# Editing a minibinder against a Megamonas sigma factor

The target is a sigma-70 family RNA polymerase sigma factor from Megamonas, possibly a single domain of it. The site is mostly helical and mixes nonpolar side chains with polar and charged ones. Every structure and binding effect described here is computed, not measured.

Target sequence: MKDIRKDIKETLSNYNLFKTRIKIIKNDLEAFKLIQSCYTNKLTQLGYTKEKKEHLQHELKQLTLIVHNIDNILQRLTIREREIIIKKYILKYTWINIANELQISVKTCQRAEQSALNKIIKILSILNSEVVNNEYS

Starting binder, 71 residues: MTKKEFLDKLEEIAEKRGHEGLYLLVKFVLEMEKEDDEDVSADEVIEKVREKNLSDSNFSVVKSLIKAVFS

Folding the sequences together gives this model.
């Protein structure tokens, strides 16, 4: 049984890791560019470097899209929903800390979380239906 | 440590941290100037890499990787 809510929560929880990986890949791709300009025979002989570069470029494109989609989704939430989602999944606060900071009950926080997740599911459904090579997984 | 020992350790650290391209850059820089059994120091390798005009961000990363090998 697929649990789309669990997948969404995991993706949100990795947001900062995705941003860090993007920075790492960009730095590595600069290094490959310099190697190509300074050491053309070495790069050609390695073949492996070209394949690794292509994999990094593909990963960079995918991660950039994921981060962009997270940013877009967060902008579509109410201020309260966004605040709760960021605190819970990106900043990794406990429900009790969030409730105390916002001066509402844990139950109210969790209801807002569920409302946010329902909106995220709807937004992702629309984005998937707009992509020509959309595949269900 | 020798060039060979340095590059072997750098390869391991760079692979674990996802910086294979920076490893290869350092490797090729040293291949043009050093034999496998010659000693290298962190400062020497850093200066040779500095001559390649990496961005400030990328140079900071490669400097950190080089220093980690010698720490």
């Amino acid at each position: 049984m697929k649990d789309i809510r669990k997948d969404i929560k995991e993706t949100l929880s990795n947001y900062n890791l995705f941003k860090t990986r993007i920075k790492i890949i960009k730095n590595d791709l600069e290094a490959f560019k310099l190697i190509q300009s300074c050491y053309t025979n070495k790069l050609t002989q390695l073949g492996y470097t070209k394949e690794k570069k292509e994999h990094l470029q593909h990963e960079l494109k995918q991660l950039t899209l994921i981060v962009h989609n997270i940013d877009n989704i967060l902008q579509r939430l109410t201020i309260r929903e966004r605040e709760i989602i960021i605190k819970k999944y990106i900043l990794k606060y406990t429900w009790i800390n969030i409730a105390n900071e916002l001066q509402i009950s844990v139950k109210t926080c969790q209801r807002a979380e569920q409302s946010a997740l329902n909106k995220i599911i709807k937004i992702l459904s629309i984005l998937n239906s707009e992509v020509v090579n959309n595949e269900y997984s | 440590m020798t060039k060979k020992e340095f590059l072997d350790k750098l390869e391991e650290i760079a692979e674990k941290r996802g910086h294979e391209g920076l490893y290869l850059l350092v490797k090729f820089v040293l291949e043009m100037e050093k034999e496998d059994d010659e000693d290298v120091s962190a400062d020497e390798v850093i200066e040779k890499v500095r001559e390649k005009n990496l961005s400030d961000s990328n140079f900071s990363v490669v400097k950190s990787l080089i220093k980690a090998v010698f720490s």

Each round makes one edit to the reference, the best design so far, and is judged against it.

## Round 1: N58A

Binder N58, in helix 4, packs against target N27 and hydrogen-bonds to its backbone and to target E30. What does alanine do here?

Prediction: Binding is much stronger, and N58A enters the reference. A58 still touches N27, with a backbone hydrogen bond, and binder L25 gains contact with target A31. A small, helix-favoring residue may let the surfaces fit more closely.

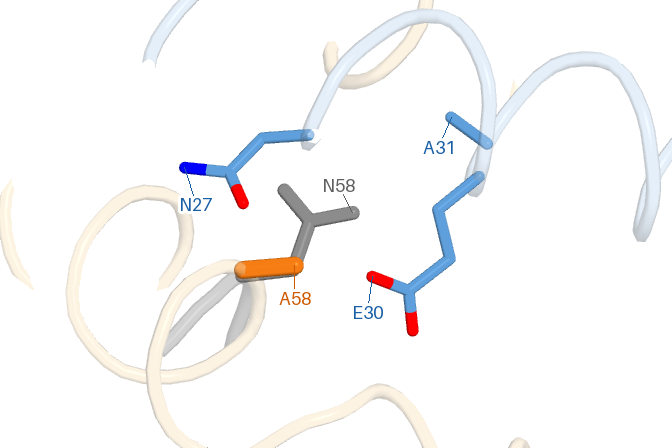
N58A beside target N27, E30 and A31, with the old side chain gray, the new one orange and target residues blue. Throughout, dashed lines are the polar contacts of just the one model drawn; some don't hold up in repeat predictions, and the text doesn't count them.

## Round 2: H19Y

Binder H19, in a loop, rests against target I24. How does tyrosine compare?

Prediction: Predicted affinity increases, so H19Y is carried forward. Y19 keeps I24 and also reaches target D28, probably covering more of that helix.

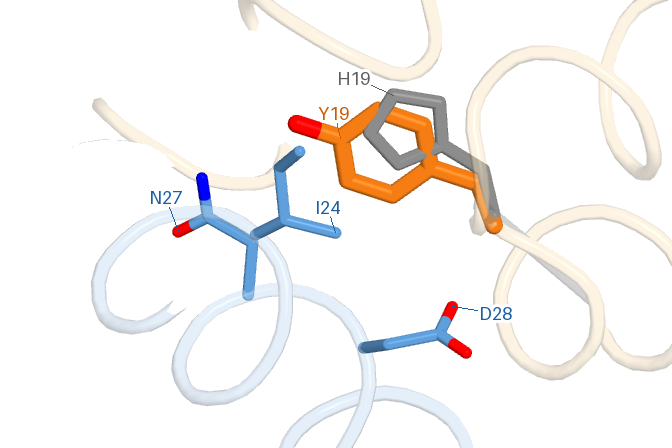
H19Y with target I24, N27 and D28.

## Round 3: Y19L

Binder Y19 lies across target I24 and D28. What follows if it becomes leucine?

Prediction: The edit is predicted to be deleterious. L19 touches only I24, and binder M32 loses target Y39. Leucine may be too short to bridge to D28.

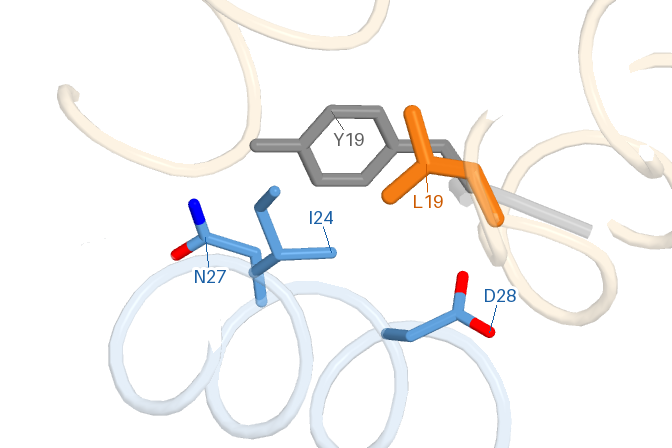
Y19L near target I24, N27 and D28.

## Round 4: G21D

Binder G21, early in helix 2, hydrogen-bonds through its backbone to target D28. How does aspartate fare?

Prediction: Predicted binding is far weaker, and no reliable bound arrangement emerges. The new negative charge would plausibly repel D28.

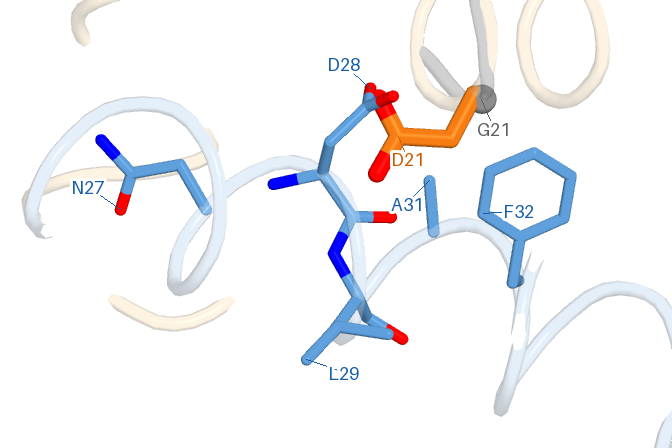
G21D laid onto the earlier design's pose, near target D28, A31 and F32.

## Round 5: K52E

Binder K52, in helix 3, hydrogen-bonds to target Y39. What does reversing its charge do?

Prediction: The edit is predicted to be neutral, and K52 stays. E52 only grazes target L34 and Y39, and binder M32 loses Y39, suggesting that these contacts contribute little.

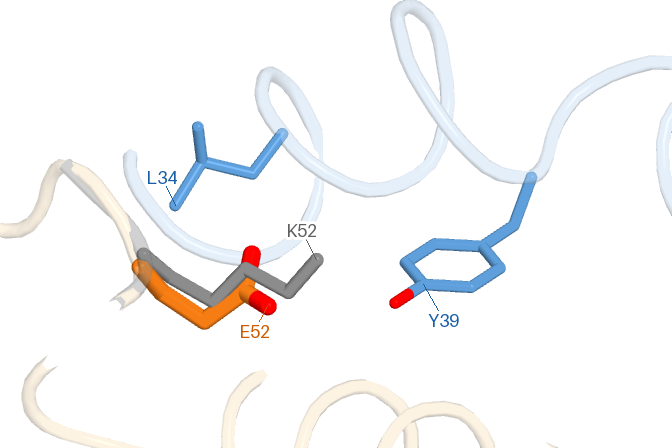
K52E beside target L34 and Y39.

## Round 6: L54V

Binder L54 extends from a loop to target E30 and L34. What changes with valine?

Prediction: Predicted affinity decreases sharply. V54 holds L34 but loses E30, while binder Y19 and L25 lose target D28 and A31, respectively. The shorter side chain seems to loosen the fit beyond its own position.

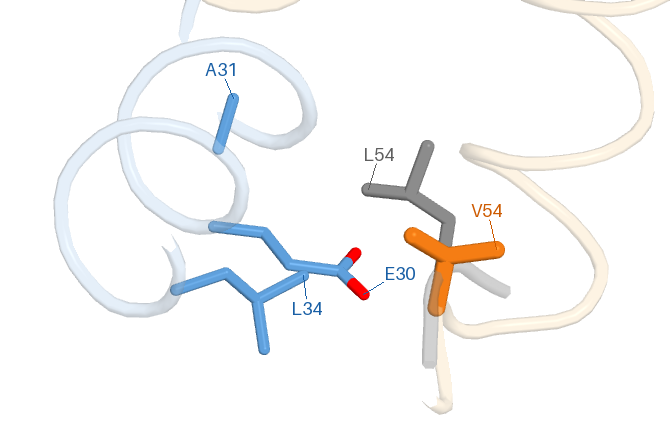
L54V with target E30, A31 and L34.

## Round 7: L22Y

Binder L22, in helix 2, packs against target A31 and hydrogen-bonds through its backbone to target D28. How does tyrosine behave there?

Prediction: Predicted binding is much weaker, and the binder cannot be placed with confidence. The ring is probably too bulky for the space over A31.

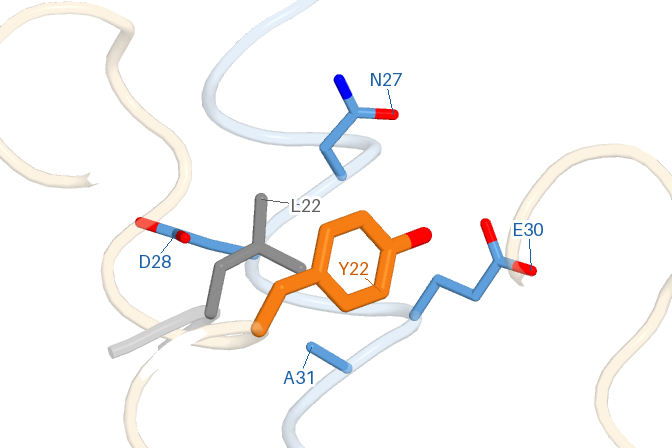
L22Y near target N27, D28, E30 and A31.

## Round 8: F28I

Binder F28, further along helix 2, contacts target I35, Y39, K42 and Q45. What happens with isoleucine?

Prediction: Predicted affinity is about the same, and F28 stays. I28 trades Q45 for target L46. Binder L25 loses some packing, and binder E31 loses its salt bridge to K42. Nonpolar bulk appears sufficient here, even without a ring.

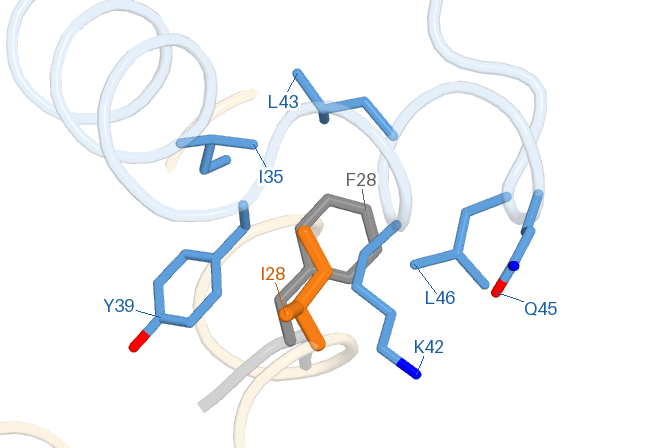
F28I among target I35, Y39, K42, Q45 and L46.

## Round 9: M32Q

Binder M32, in helix 2, leans on target Y39. What is the effect of a polar glutamine?

Prediction: The change is predicted to be neutral and is not kept. Q32 also packs against Y39, so a similarly long side chain seems to serve equally well.

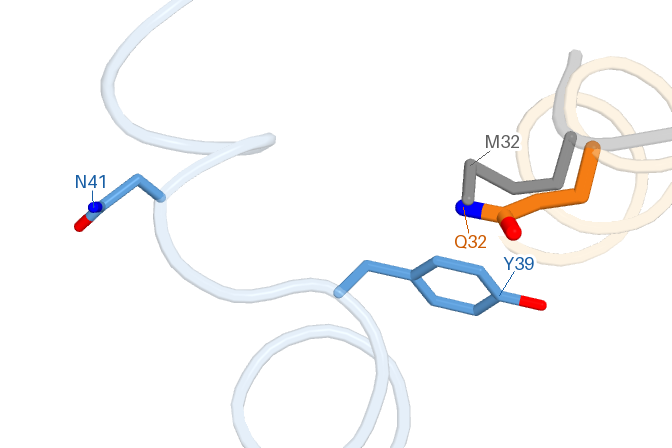
M32Q beside target Y39 and N41.

## Round 10: L25V

Binder L25, in helix 2, covers target A31, L34 and I35. How does valine compare?

Prediction: Predicted binding is essentially unchanged, and L25 remains. V25 loses L34, but binder L24 gains I35, which may compensate.

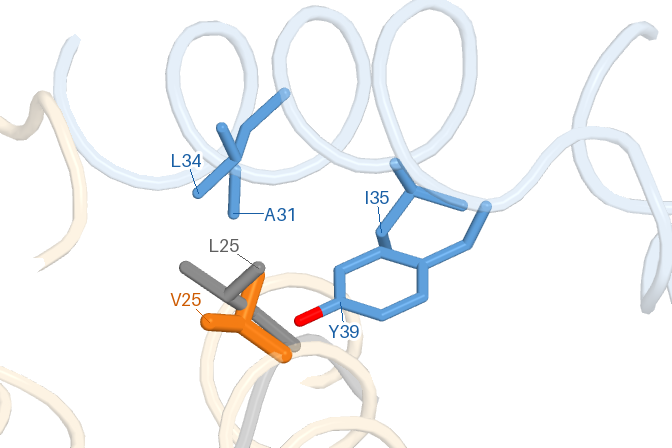
L25V with target A31, L34, I35 and Y39.

## Round 11: L25K

Binder L25, against that same A31, L34 and I35 patch, now becomes lysine. What results?

Prediction: The edit is predicted to be strongly deleterious, leaving no dependable model of the complex. Burying a charge among nonpolar side chains is the likely cost.

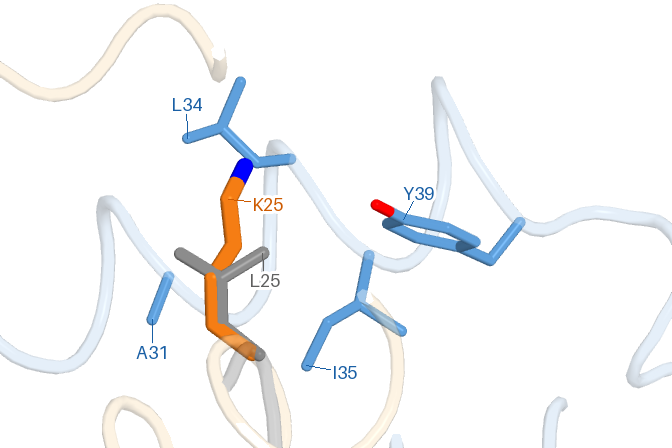
L25K laid onto the earlier design's pose, by target A31, L34 and I35.

## Round 12: A58G

Binder A58 sits against target N27. What does removing its methyl group do?

Prediction: Predicted affinity decreases. G58 scarcely reaches target N27 or E30, and binder Y19 and L25 lose target D28 and A31. The methyl probably supplies packing and steadies helix 4.

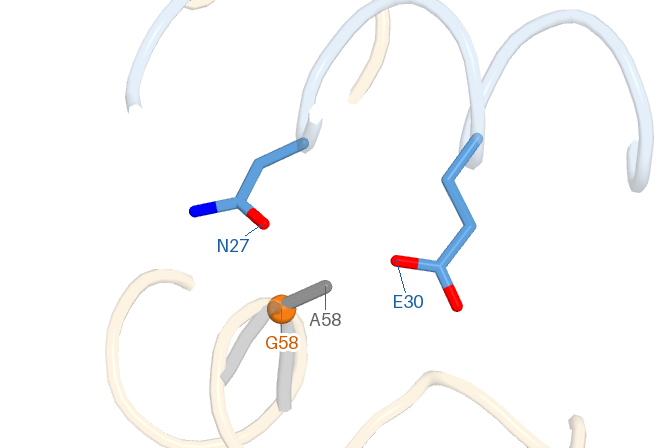
A58G beside target N27 and E30.

## Round 13: Y19F

Binder Y19 touches target I24 and D28. How does phenylalanine, the same ring without a hydroxyl, perform?

Prediction: Predicted binding is weaker. Like leucine, F19 contacts only I24. The hydroxyl seems to provide the reach to D28, although no hydrogen bond is modelled for it.

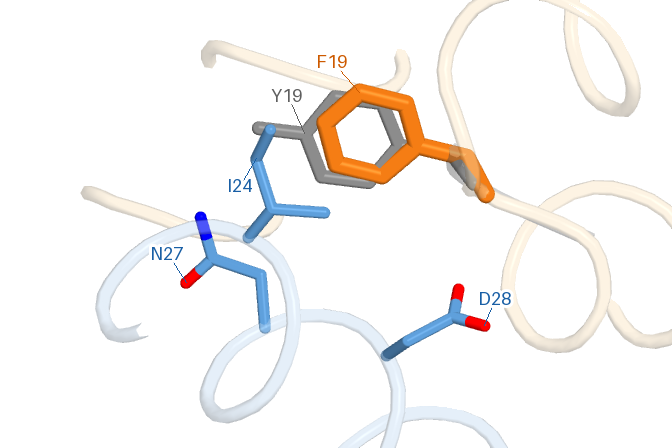
Y19F with target I24, N27 and D28.

## Round 14: G18S

Binder G18, in a loop, only brushes target R21, I24 and D28. What does serine change?

Prediction: Predicted affinity holds steady, and G18 stays. S18 makes the same faint contacts, apparently too peripheral to matter.

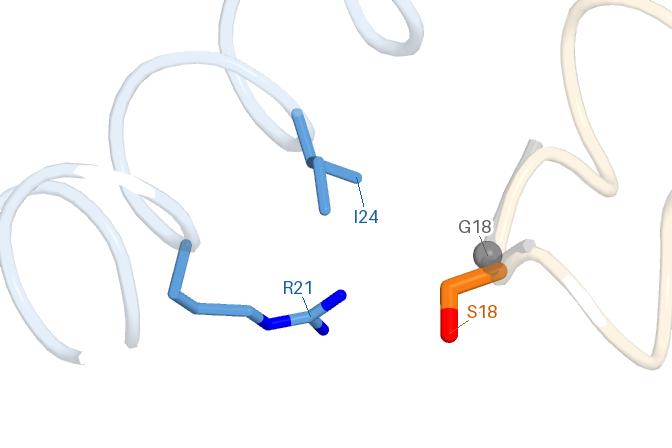
G18S near target R21 and I24.

## Round 15: G21F

Binder G21 meets target D28 through a backbone hydrogen bond. What happens when it becomes phenylalanine?

Prediction: The edit is predicted to be beneficial and joins the reference. F21 keeps the bond and packs against target D28, A31, F32, T49, K52, K53 and L56. The ring likely fills a pocket that glycine leaves empty, lined partly by the nonpolar stems of the lysines.

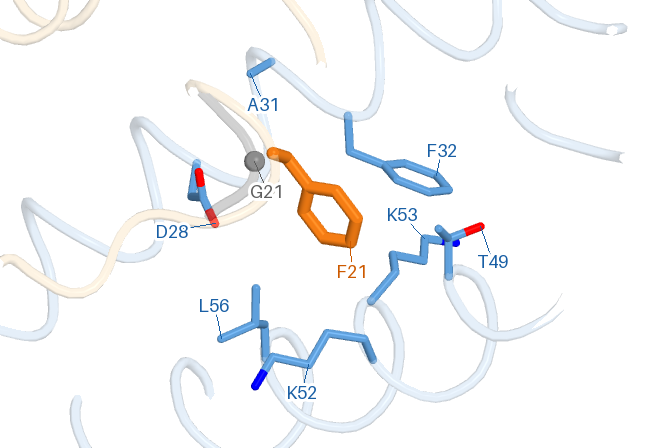
G21F among target D28, A31, F32, T49, K52, K53 and L56.

## Round 16: F21L

Binder F21 occupies the pocket bordered by target D28, F32 and L56. How does leucine fare there?

Prediction: Predicted affinity decreases. L21 retains the backbone bond but packs only against target D28 and T49, probably leaving the pocket underfilled.

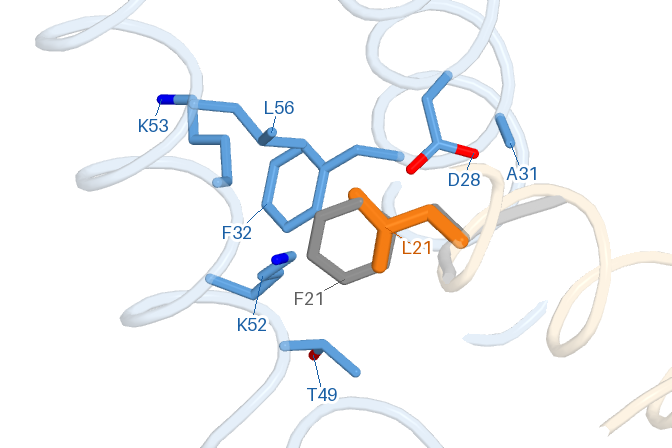
F21L with target D28, F32, T49 and L56.

## Round 17: L22Y

Binder L22 still touches target A31 and bonds to target D28. What does tyrosine do now that F21 is its neighbor?

Prediction: Again, predicted binding is far weaker. Y22 packs against target N27, D28 and A31 and hydrogen-bonds to the N27 backbone, but loses the D28 bond. Binder A58 loses N27, suggesting that the ring crowds it out.

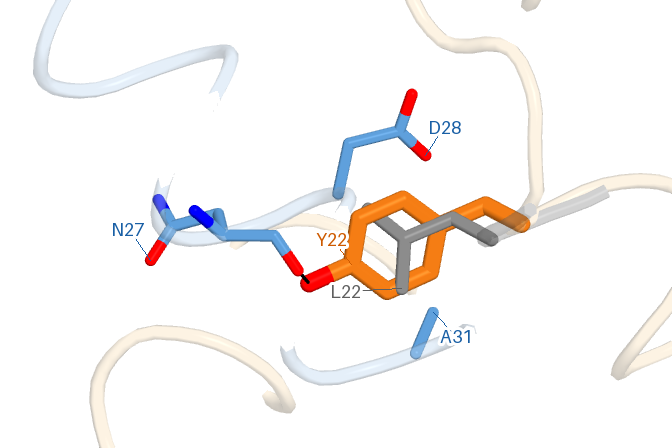
L22Y beside target N27, D28 and A31.

## Round 18: F21M

Binder F21 reaches from target D28 across to T49, K52, K53 and L56. How does flexible methionine compare?

Prediction: The edit is predicted to be deleterious. M21 keeps target D28, A31 and F32 and adds Y48, but misses T49, K52, K53 and L56. A slender chain seems to fill this space less well than a ring.

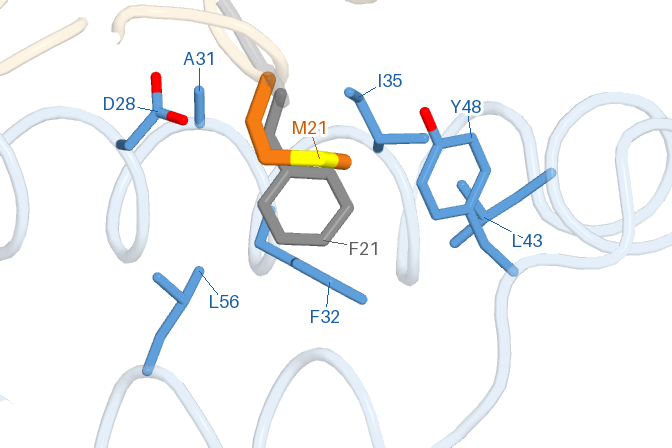
M21 replacing F21 near target D28, A31, F32, Y48 and L56.

## Round 19: F21H

Binder F21, in the pocket beside target F32, becomes histidine. What does a smaller, polar ring do?

Prediction: Predicted binding is weaker. H21 hydrogen-bonds to target D28 and Y48 and touches F32, but loses most of the pocket, and binder E20 loses its backbone bond to D28. The new bonds apparently cannot repay those losses.

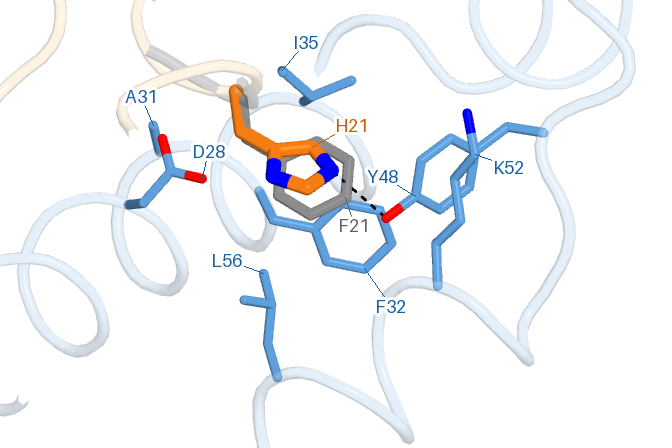
F21H with target D28, F32, Y48 and L56.

## What the target wants

The best design is H19Y/G21F/N58A, with much stronger predicted binding than the starting binder.

Final sequence: MTKKEFLDKLEEIAEKRGYEFLYLLVKFVLEMEKEDDEDVSADEVIEKVREKNLSDSAFSVVKSLIKAVFS

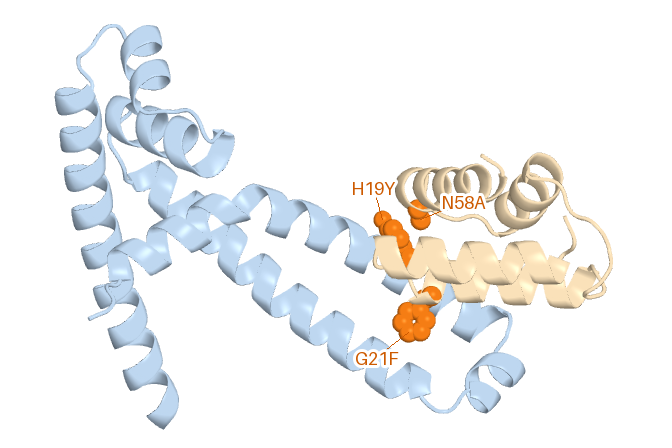
The final complex, with the target pale blue, the binder pale orange and side chains that differ from the start as orange spheres.

The predictions favor a binder whose helix 2 begins at target D28, with backbone hydrogen bonds from positions 20 to 22. Around that anchor, they favor tyrosine at 19 to span target I24 and D28, phenylalanine at 21 for the pocket by target F32, and leucine at 22 over target A31. Position 25 prefers a nonpolar side chain against target I35. Leucine at 54 covers target E30 and L34, and alanine at 58 fits against target N27.

Binder positions 18, 28, 32 and 52 each tolerate the one substitution tried. The predictions most strongly disfavor aspartate at 21, tyrosine at 22, lysine at 25, valine at 54 and asparagine at 58. They also discourage glycine at 58 and the tested alternatives to the rings of Y19 and F21.